Engineer: A lone loop glycine sits amid the otherwise helical site on our target, a DUF3227 domain-containing protein from a Candidatus Bathyarchaeota archaeon.

The target sequence is: MREIEVLKIMSQNILETLEMYASRDRQLFVKVVRRGLNETLGSAAAETLIYYLGGNEALHDPSIIVDKFRAVLGIGADTIFKHIIREMEKLKIIHFDE

The starting minibinder, 90 residues long, is: SAEEAILAALKERFLVVKENAGGIMRRLYELLQKKHGGDEEKTKKFFDAEKRVKEAVKKGSENINSIDVLKEVLKTIDDLQREAFNLVKS

Predicted structure:
Amino acid sequence: MREIEVLKIMSQNILETLEMYASRDRQLFVKVVRRGLNETLGSAAAETLIYYLGGNEALHDPSIIVDKFRAVLGIGADTIFKHIIREMEKLKIIHFDE
Amino acid sequence: SAEEAILAALKERFLVVKENAGGIMRRLYELLQKKHGGDEEKTKKFFDAEKRVKEAVKKGSENINSIDVLKEVLKTIDDLQREAFNLVKS
């Protein structure tokens, strides 16, 4: 798949991409989401956002993440989602190297 | 170079923080009023922290090519948002 087509798919379908990664490995997905929040927003802002959502359990559901992060942060949330997707893609590549 | 890569990463991090600081502080204020509405001391401390966040964002924006300033303002913003979060949880 061409790089441009991959970027277009990810840009148009953030929720489906996050759902795909969550269904493959829920525990890893939650860890990468938490790390992505810390890496983009800082630790206090990341903790605030998780607290506002109702705690770590909210991070298990990509639809809650997408809806609530957009509600709190507006369009700035999409930059965070793209960061998380990039990190998941890196881990997918590592898992295929056997 | 390593210095150029460090600056690019700090710029990216700062711009994400700048874009979202308002939303984070707005939600912290909502939580503060829900739990501690009527507490004038906590409300004043919150507004002081919010003012300092805005000042740090301005300083980072005015010094976007300074590694030292971006490191400083990112830490300052995180500390201030931690202070505000602690007011909510207190």
């Amino acid at each position: 798949m061409r790089e441009i087509e991959v970027l277009k798919i990810m840009s148009q379908n953030i929720l489906e991409t996050l759902e795909m990664y969550a269904s493959r490995d829920r525990q890893l997905f939650v860890k990468v989401v938490r790390r992505g929040l810390n890496e983009t927003l800082g630790s206090a802002a990341a903790e605030t956002l998780i607290y506002y959502l109702g705690g770590n359990e909210a991070l298990h559901d990509p639809s809650i993440i997408v809806d609530k992060f957009r509600a709190v942060l507006g369009i700035g949330a999409d930059t965070i989602f793209k960061h998380i997707i990039r990190e998941m893609e890196k881990l997918k590549i590592i898992h295929f190297d056997e | 170079s390593a210095e150029e890569a460090i600056l690019a990463a700090l710029k990216e991090r700062f711009l994400v923080v700048k874009e979202n600081a308002g939303g984070i502080m707005r939600r912290l204020y909502e939580l503060l009023q829900k739990k501690h509405g009527g507490d004038e001391e906590k409300t004043k401390k919150f507004f002081d922290a919010e003012k300092r966040v805005k000042e740090a964002v301005k300083k980072g924006s005015e010094n976007i090519n300074s590694i030292d300033v971006l490191k400083e303002v990112l830490k300052t913003i995180d500390d201030l948002q931690r202070e505000a979060f602690n007011l909510v949880k207190s």

How do they meet?

Analyst: Binder helix 1 lies across target Leu41, Thr48 and Leu73. Binder helix 3 meets the target helix that begins just after that glycine, Gly42. All structures and effects here are computed, with no experimental confirmation.

Engineer: Each trial makes swaps in the binder, working from the running best. What does R27P/D78S/R82V do to the start?

Analyst: It is predicted to weaken binding greatly. Pro27 loses arginine's hydrogen bond to the target Ala71 backbone. Ser78 and Val82 only graze target Ala44, giving up the hydrogen bonds around target Ser43 and the salt bridge to target Glu47. Proline may also strain helix 1, so the blame can't be divided.

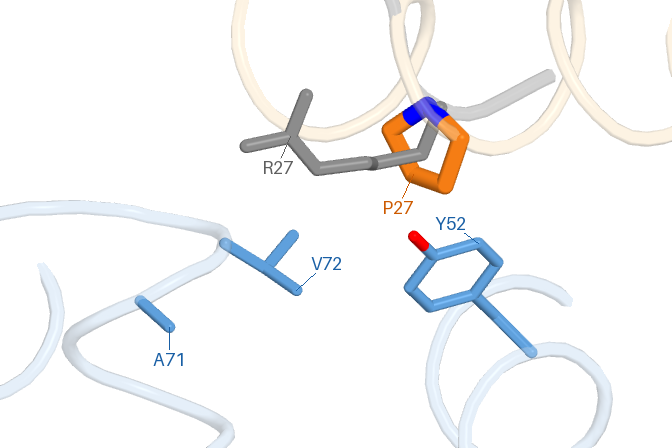
R27P beside target Tyr52, Ala71 and Val72, with the old side chain gray, the new one orange and target residues blue. In every panel, a dashed line is a polar contact in that particular model; a bond that most other predictions lack is treated as absent in the text.

Engineer: What about D78G/F85G/K89R?

Analyst: Computed binding goes down sharply, and the binder has no reliable placement. Glycines remove Asp78's hydrogen-bonding group and the Phe85 ring that lies against target Glu47, Thr48 and Tyr51. They may loosen helix 3 as well. Binder Lys89 has no steady contact to lose.

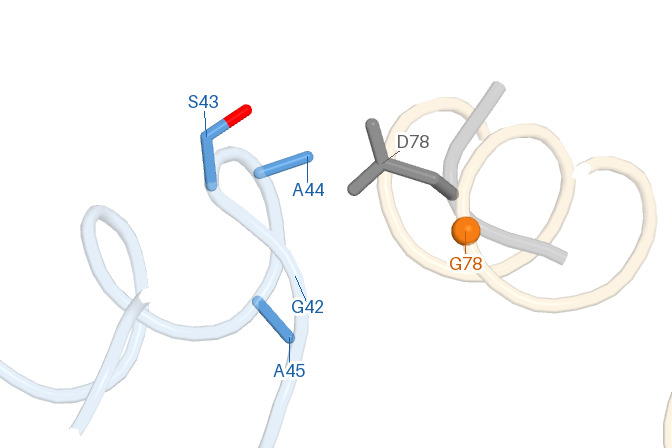
D78G with target Gly42, Ser43, Ala44 and Ala45.

Engineer: And N20W/I24M?

Analyst: The predicted effect is strongly negative. Trp20 keeps target Leu41 and Leu73 and reaches target Gly76, which binder Glu19 stops touching. Met24 trades target Leu73 for Leu49. The new shapes may fit this patch poorly despite still making contact.

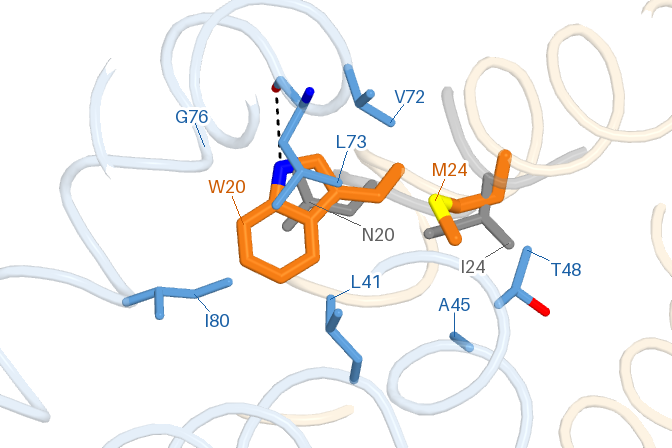
N20W/I24M among target Leu41, Ala45, Thr48, Leu73 and Gly76.

Engineer: How does N20L/R27F/R82L fare?

Analyst: Computed binding goes down. Leu20 exchanges target Leu73 for Gly76 and Ile80, while Phe27 gains target Thr48 but loses the backbone hydrogen bond. Leu82 can't reproduce arginine's polar links to target Ser43 and Glu47, and the added nonpolar contact apparently doesn't compensate.

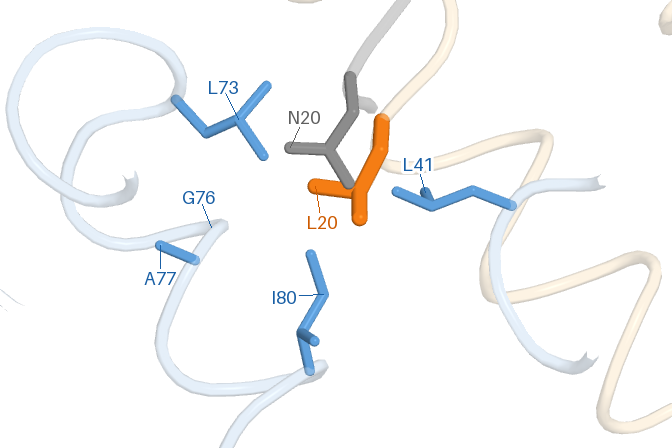
N20L near target Leu41, Leu73, Gly76 and Ile80.

Engineer: What happens with G23R/Q81Y?

Analyst: This pair is predicted to weaken binding markedly. Both positions start with only glancing contact. Arg23 now rests on target Leu73, and Tyr81 on target Ala44 and Ala45. However, binder Ile24 loses target Leu73 and binder Phe85 loses target Thr48, suggesting that the extra bulk displaces existing packing.

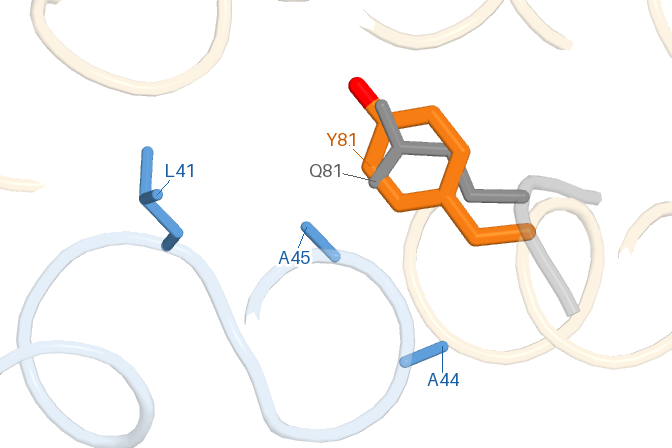
Q81Y beside target Leu41, Ala44 and Ala45.

Engineer: And N20V/F85R?

Analyst: The predicted effect is negative. Val20 keeps target Leu73 but loses Leu41. Arg85 forms a salt bridge with target Glu47 while giving up the ring's contacts with target Thr48 and Tyr51. Binder Arg13 also gains a hydrogen bond to the target Glu39 backbone, so new polar contacts don't guarantee a better prediction.

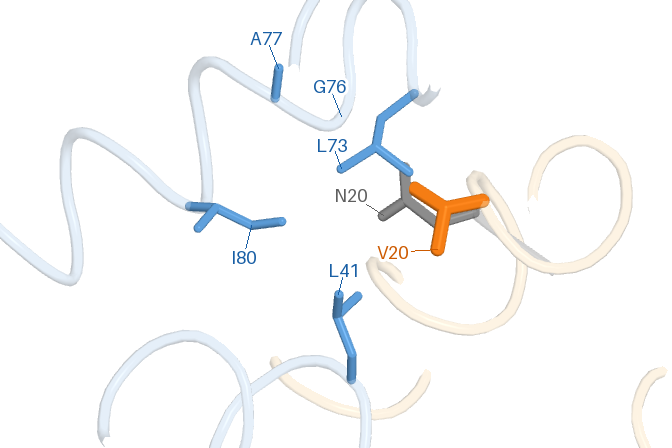
N20V with target Leu41, Leu73 and Gly76.

Engineer: What comes of E12H/N20D/D78I?

Analyst: Computed binding drops steeply, with no dependable pose. The swaps remove the acid that pairs with target Arg86, put a charge where Asn20 meets target leucines, and replace Asp78's hydrogen-bonding side chain with hydrocarbon. Any of these could contribute.

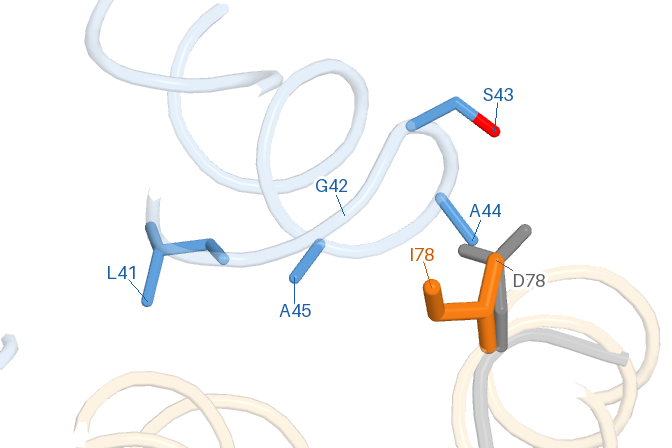
D78I laid onto the earlier design's pose, near target Gly42, Ser43 and Ala44.

Engineer: How about L28F/R82V/F85W?

Analyst: The predicted effect is again strongly negative, and the docking is uncertain. Val82 cannot form arginine's salt bridge. Binder Leu28 and Phe85 both touch target Thr48, so enlarging them together may crowd that spot.

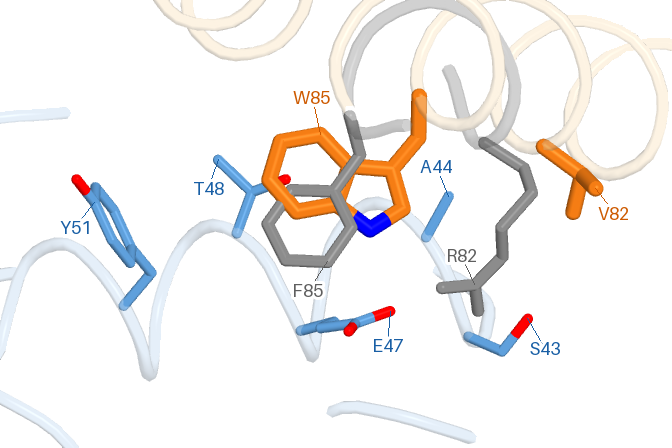
R82V/F85W with target Ser43, Glu47, Thr48 and Tyr51.

Engineer: What does N20R/Q81Y give?

Analyst: Much weaker predicted binding, with no trustworthy arrangement of the chains. A long, charged arginine may suit target Leu41 and Leu73 less well than compact Asn20 does. Tyr81 also appears in an earlier losing trial, but neither trial isolates it.

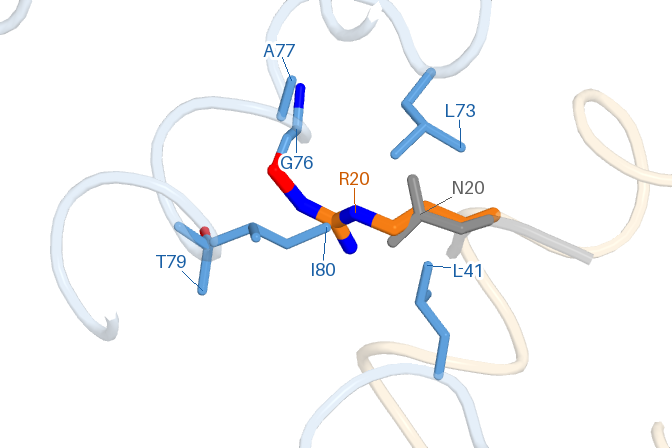
N20R near target Leu41, Leu73, Gly76 and Ile80.

Engineer: And L28Y/D78N?

Analyst: Computed binding goes down a long way, and the contacts don't explain it. Asn78 retains aspartate's hydrogen bonds, Tyr28 adds one to target Thr48, and binder Lys89 gains a salt bridge to target Glu47. Aspartate's charge may matter, since the exposed backbone NH groups at a helix's start favor an anion. Alternatively, tyrosine may be too large.

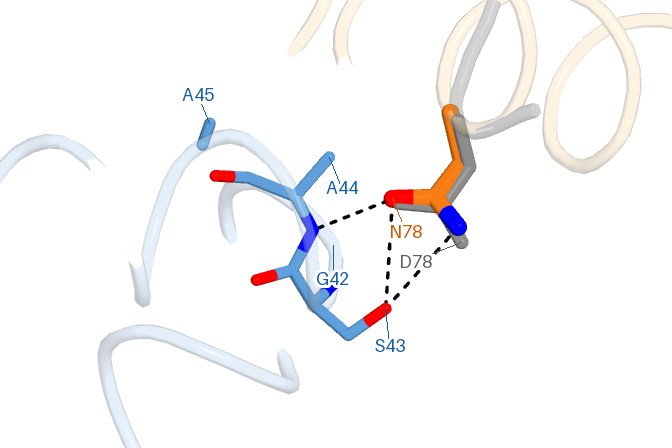
D78N beside target Gly42, Ser43, Ala44 and Ala45.

Engineer: What about V16I/L28I?

Analyst: It is predicted to strengthen binding. Ile16, one carbon larger than valine, keeps target Thr40 and also reaches Thr79. Ile28 sits against target Thr48, as leucine does. A closer nonpolar fit is plausible, though neither swap can take the credit alone. Both carry forward into the running best.

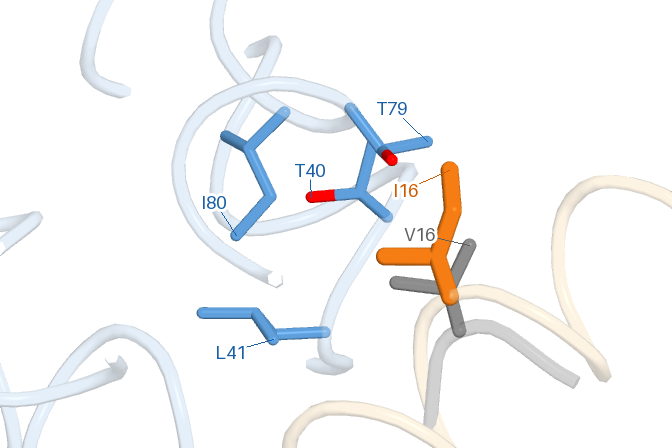
V16I with target Thr40, Leu41, Thr79 and Ile80.

Engineer: From there, how does E19W/I24K fare?

Analyst: The predicted effect is heavily negative, leaving no settled pose. Ile24 lies against target Ala45, Thr48 and Leu73, a largely nonpolar patch where lysine's charge would probably be costly. Trp19 also adds bulk where glutamate meets target Gly76.

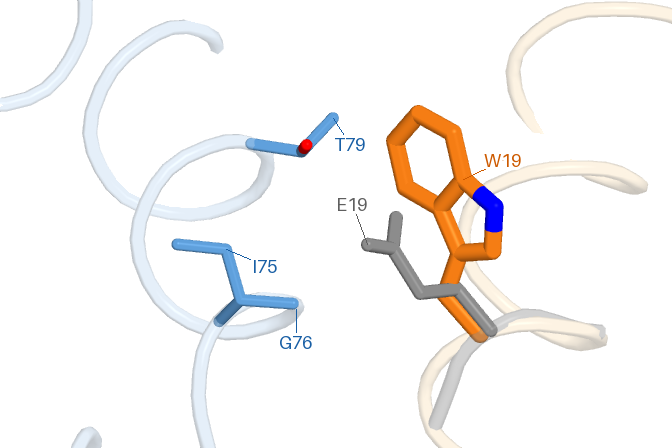
E19W laid onto the earlier design's pose, near target Ile75, Gly76 and Thr79.

Engineer: And R13D/I16V?

Analyst: Computed binding falls sharply. In the running best, Arg13 hydrogen-bonds to the target Glu39 backbone and lies along that residue and Thr40. Asp13 only brushes them, and Val16 loses target Thr79. A short acid can't donate that hydrogen bond and may be repelled by the glutamate.

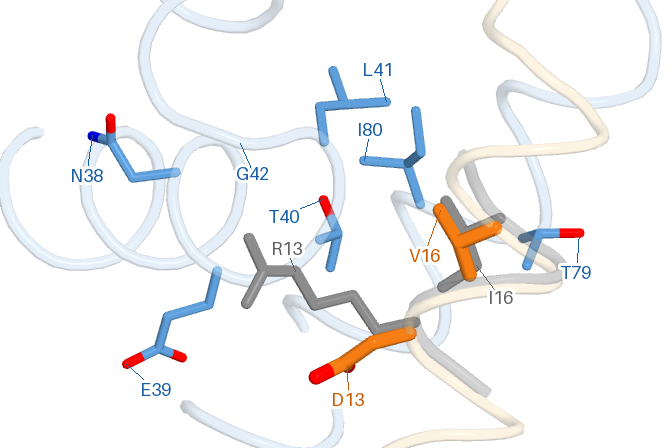
R13D/I16V with target Glu39, Thr40 and Thr79.

Engineer: What happens with E19Q/L31M/F85L?

Analyst: Predicted binding is about unchanged, so the running best stays. Gln19 keeps target Gly76, Met31 keeps target Tyr51 but loses Tyr52, and Leu85 retains only target Glu47. Binder Ile24 gains target Leu49, and binder Asp78 gains target Gly42. In this combination, the ring at binder position 85 appears dispensable.

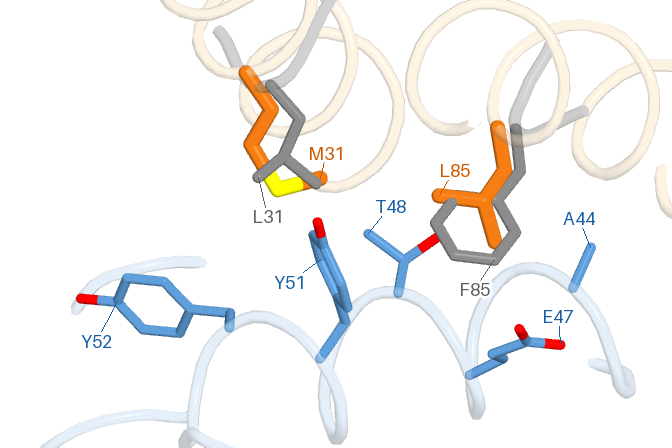
L31M/F85L beside target Glu47, Thr48, Tyr51 and Tyr52.

Engineer: How about R13Y/D78M/Q81V?

Analyst: It is predicted to weaken binding severely, and the binder's position becomes unclear. Gln81 has little contact to lose, whereas Arg13 and Asp78 both hydrogen-bond to target backbone. Losing those side chains is a plausible cause.

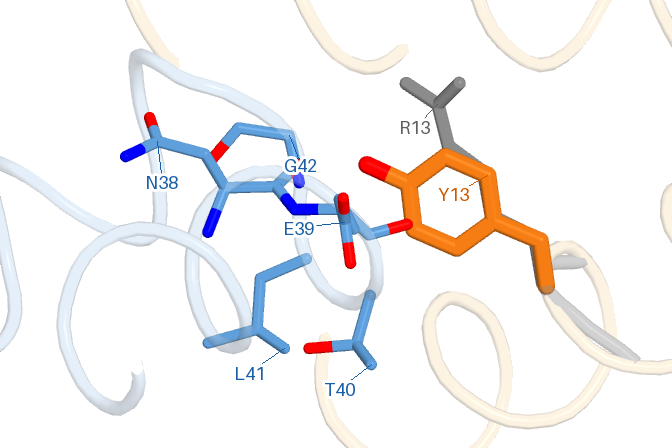
R13Y laid onto the earlier design's pose, near target Asn38, Glu39 and Thr40.

Engineer: What does I24M/E30W/D78L do?

Analyst: Computed binding goes far down, without a credible pose. The swaps replace Ile24's branched shape, the Glu30 side chain that hydrogen-bonds to target Tyr52, and Asp78's carboxylate. Leucine would probably leave the backbone at target Ser43 and Ala44 without a partner.

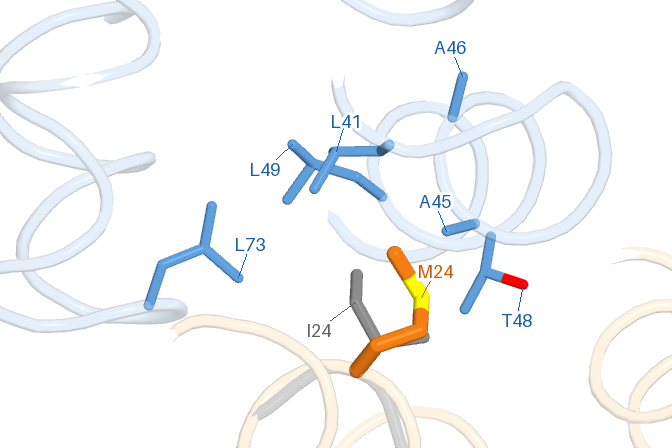
I24M laid onto the earlier design's pose, among target Ala45, Thr48, Leu49 and Leu73.

Engineer: And I16S/D78L/F85N?

Analyst: The predicted effect is very negative, again with no reliable placement. Ser16 and Asn85 put smaller, polar groups at packing positions, while Leu78 puts hydrocarbon at a hydrogen-bonding one. All three may be mismatched to the surface opposite.

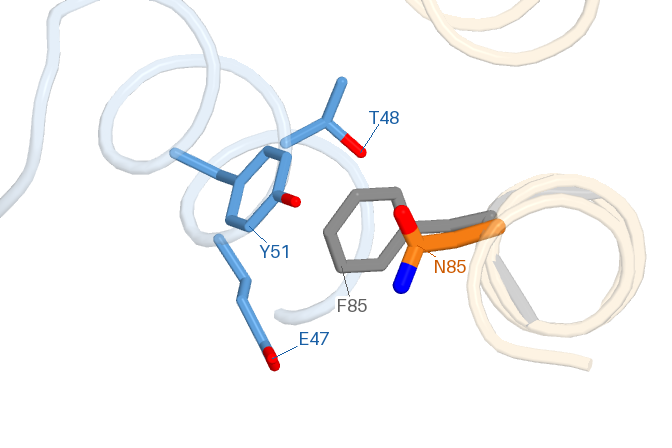
F85N laid onto the earlier design's pose, beside target Glu47, Thr48 and Tyr51.

Engineer: What about E19M/R27A/L31G?

Analyst: Computed binding goes up, and all three swaps join the running best. Met19 keeps target Gly76. Ala27 gives up target Ala71 and Val72 but still touches Tyr52, now with a backbone hydrogen bond to it. Gly31 loses target Tyr51 and only skims Tyr52. Elsewhere, binder Asp78 gains target Gly42, while binder Ile16 and Ile24 lose target Thr79 and Thr48, respectively.

These contacts don't readily explain the gain. Smaller side chains may let helix 1 settle differently, or methionine may suit its spot better.

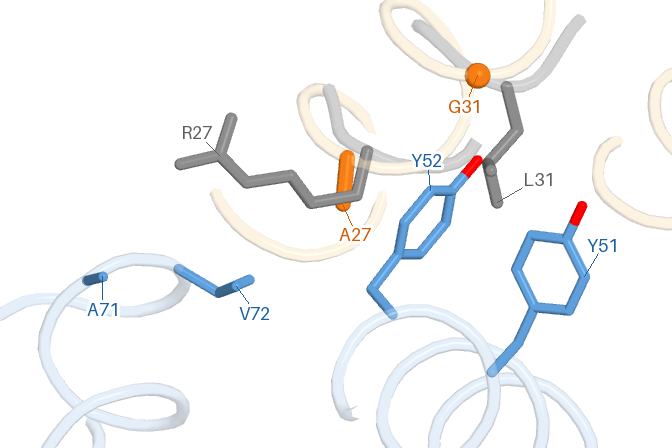
R27A/L31G with target Tyr51, Tyr52, Ala71 and Val72.

Engineer: Which design comes out best overall?

Analyst: The one carrying V16I/E19M/R27A/L28I/L31G, which is predicted to bind far more strongly than the start and has a confidently modelled interface.

Its sequence is: SAEEAILAALKERFLIVKMNAGGIMRAIYEGLQKKHGGDEEKTKKFFDAEKRVKEAVKKGSENINSIDVLKEVLKTIDDLQREAFNLVKS

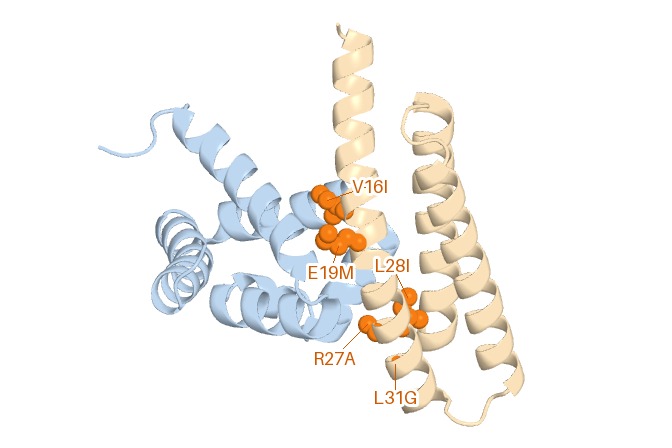
The whole final complex, with the target pale blue, the binder pale orange and side chains that differ from the start as orange spheres.

Engineer: So what does this target want from a binder?

Analyst: The swaps come in groups, so single-position preferences are inferences. On binder helix 3, the predictions favor Asp78 against the backbone of target Ser43 and Ala44, with Arg82 reaching target Ser43 and Glu47. Every trial replacing either has weaker computed binding, even with asparagine at 78. Binder position 85 seems to suit phenylalanine or leucine, and Lys89 adds a salt bridge to target Glu47.

On binder helix 1, they favor compact, neutral Asn20, which ends up hydrogen-bonded to the target Gly76 backbone, and branched Ile24 on target Ala45 and Leu73. Nonpolar Ile16, Val17, Met19 and Ile28 cover target Thr40, Leu41, Gly76 and Thr48, respectively. Binder Arg13 meets the target Glu39 backbone, and binder Glu12 pairs with target Arg86. Binder positions 27 and 31 can be small, at least alongside Met19.

The predictions disfavor combinations that put charge at binder positions 20 or 24, bulky groups at 20, 23, 28 or 81, or proline within helix 1, as well as those that strip the polar partners from the target helix just past Gly42.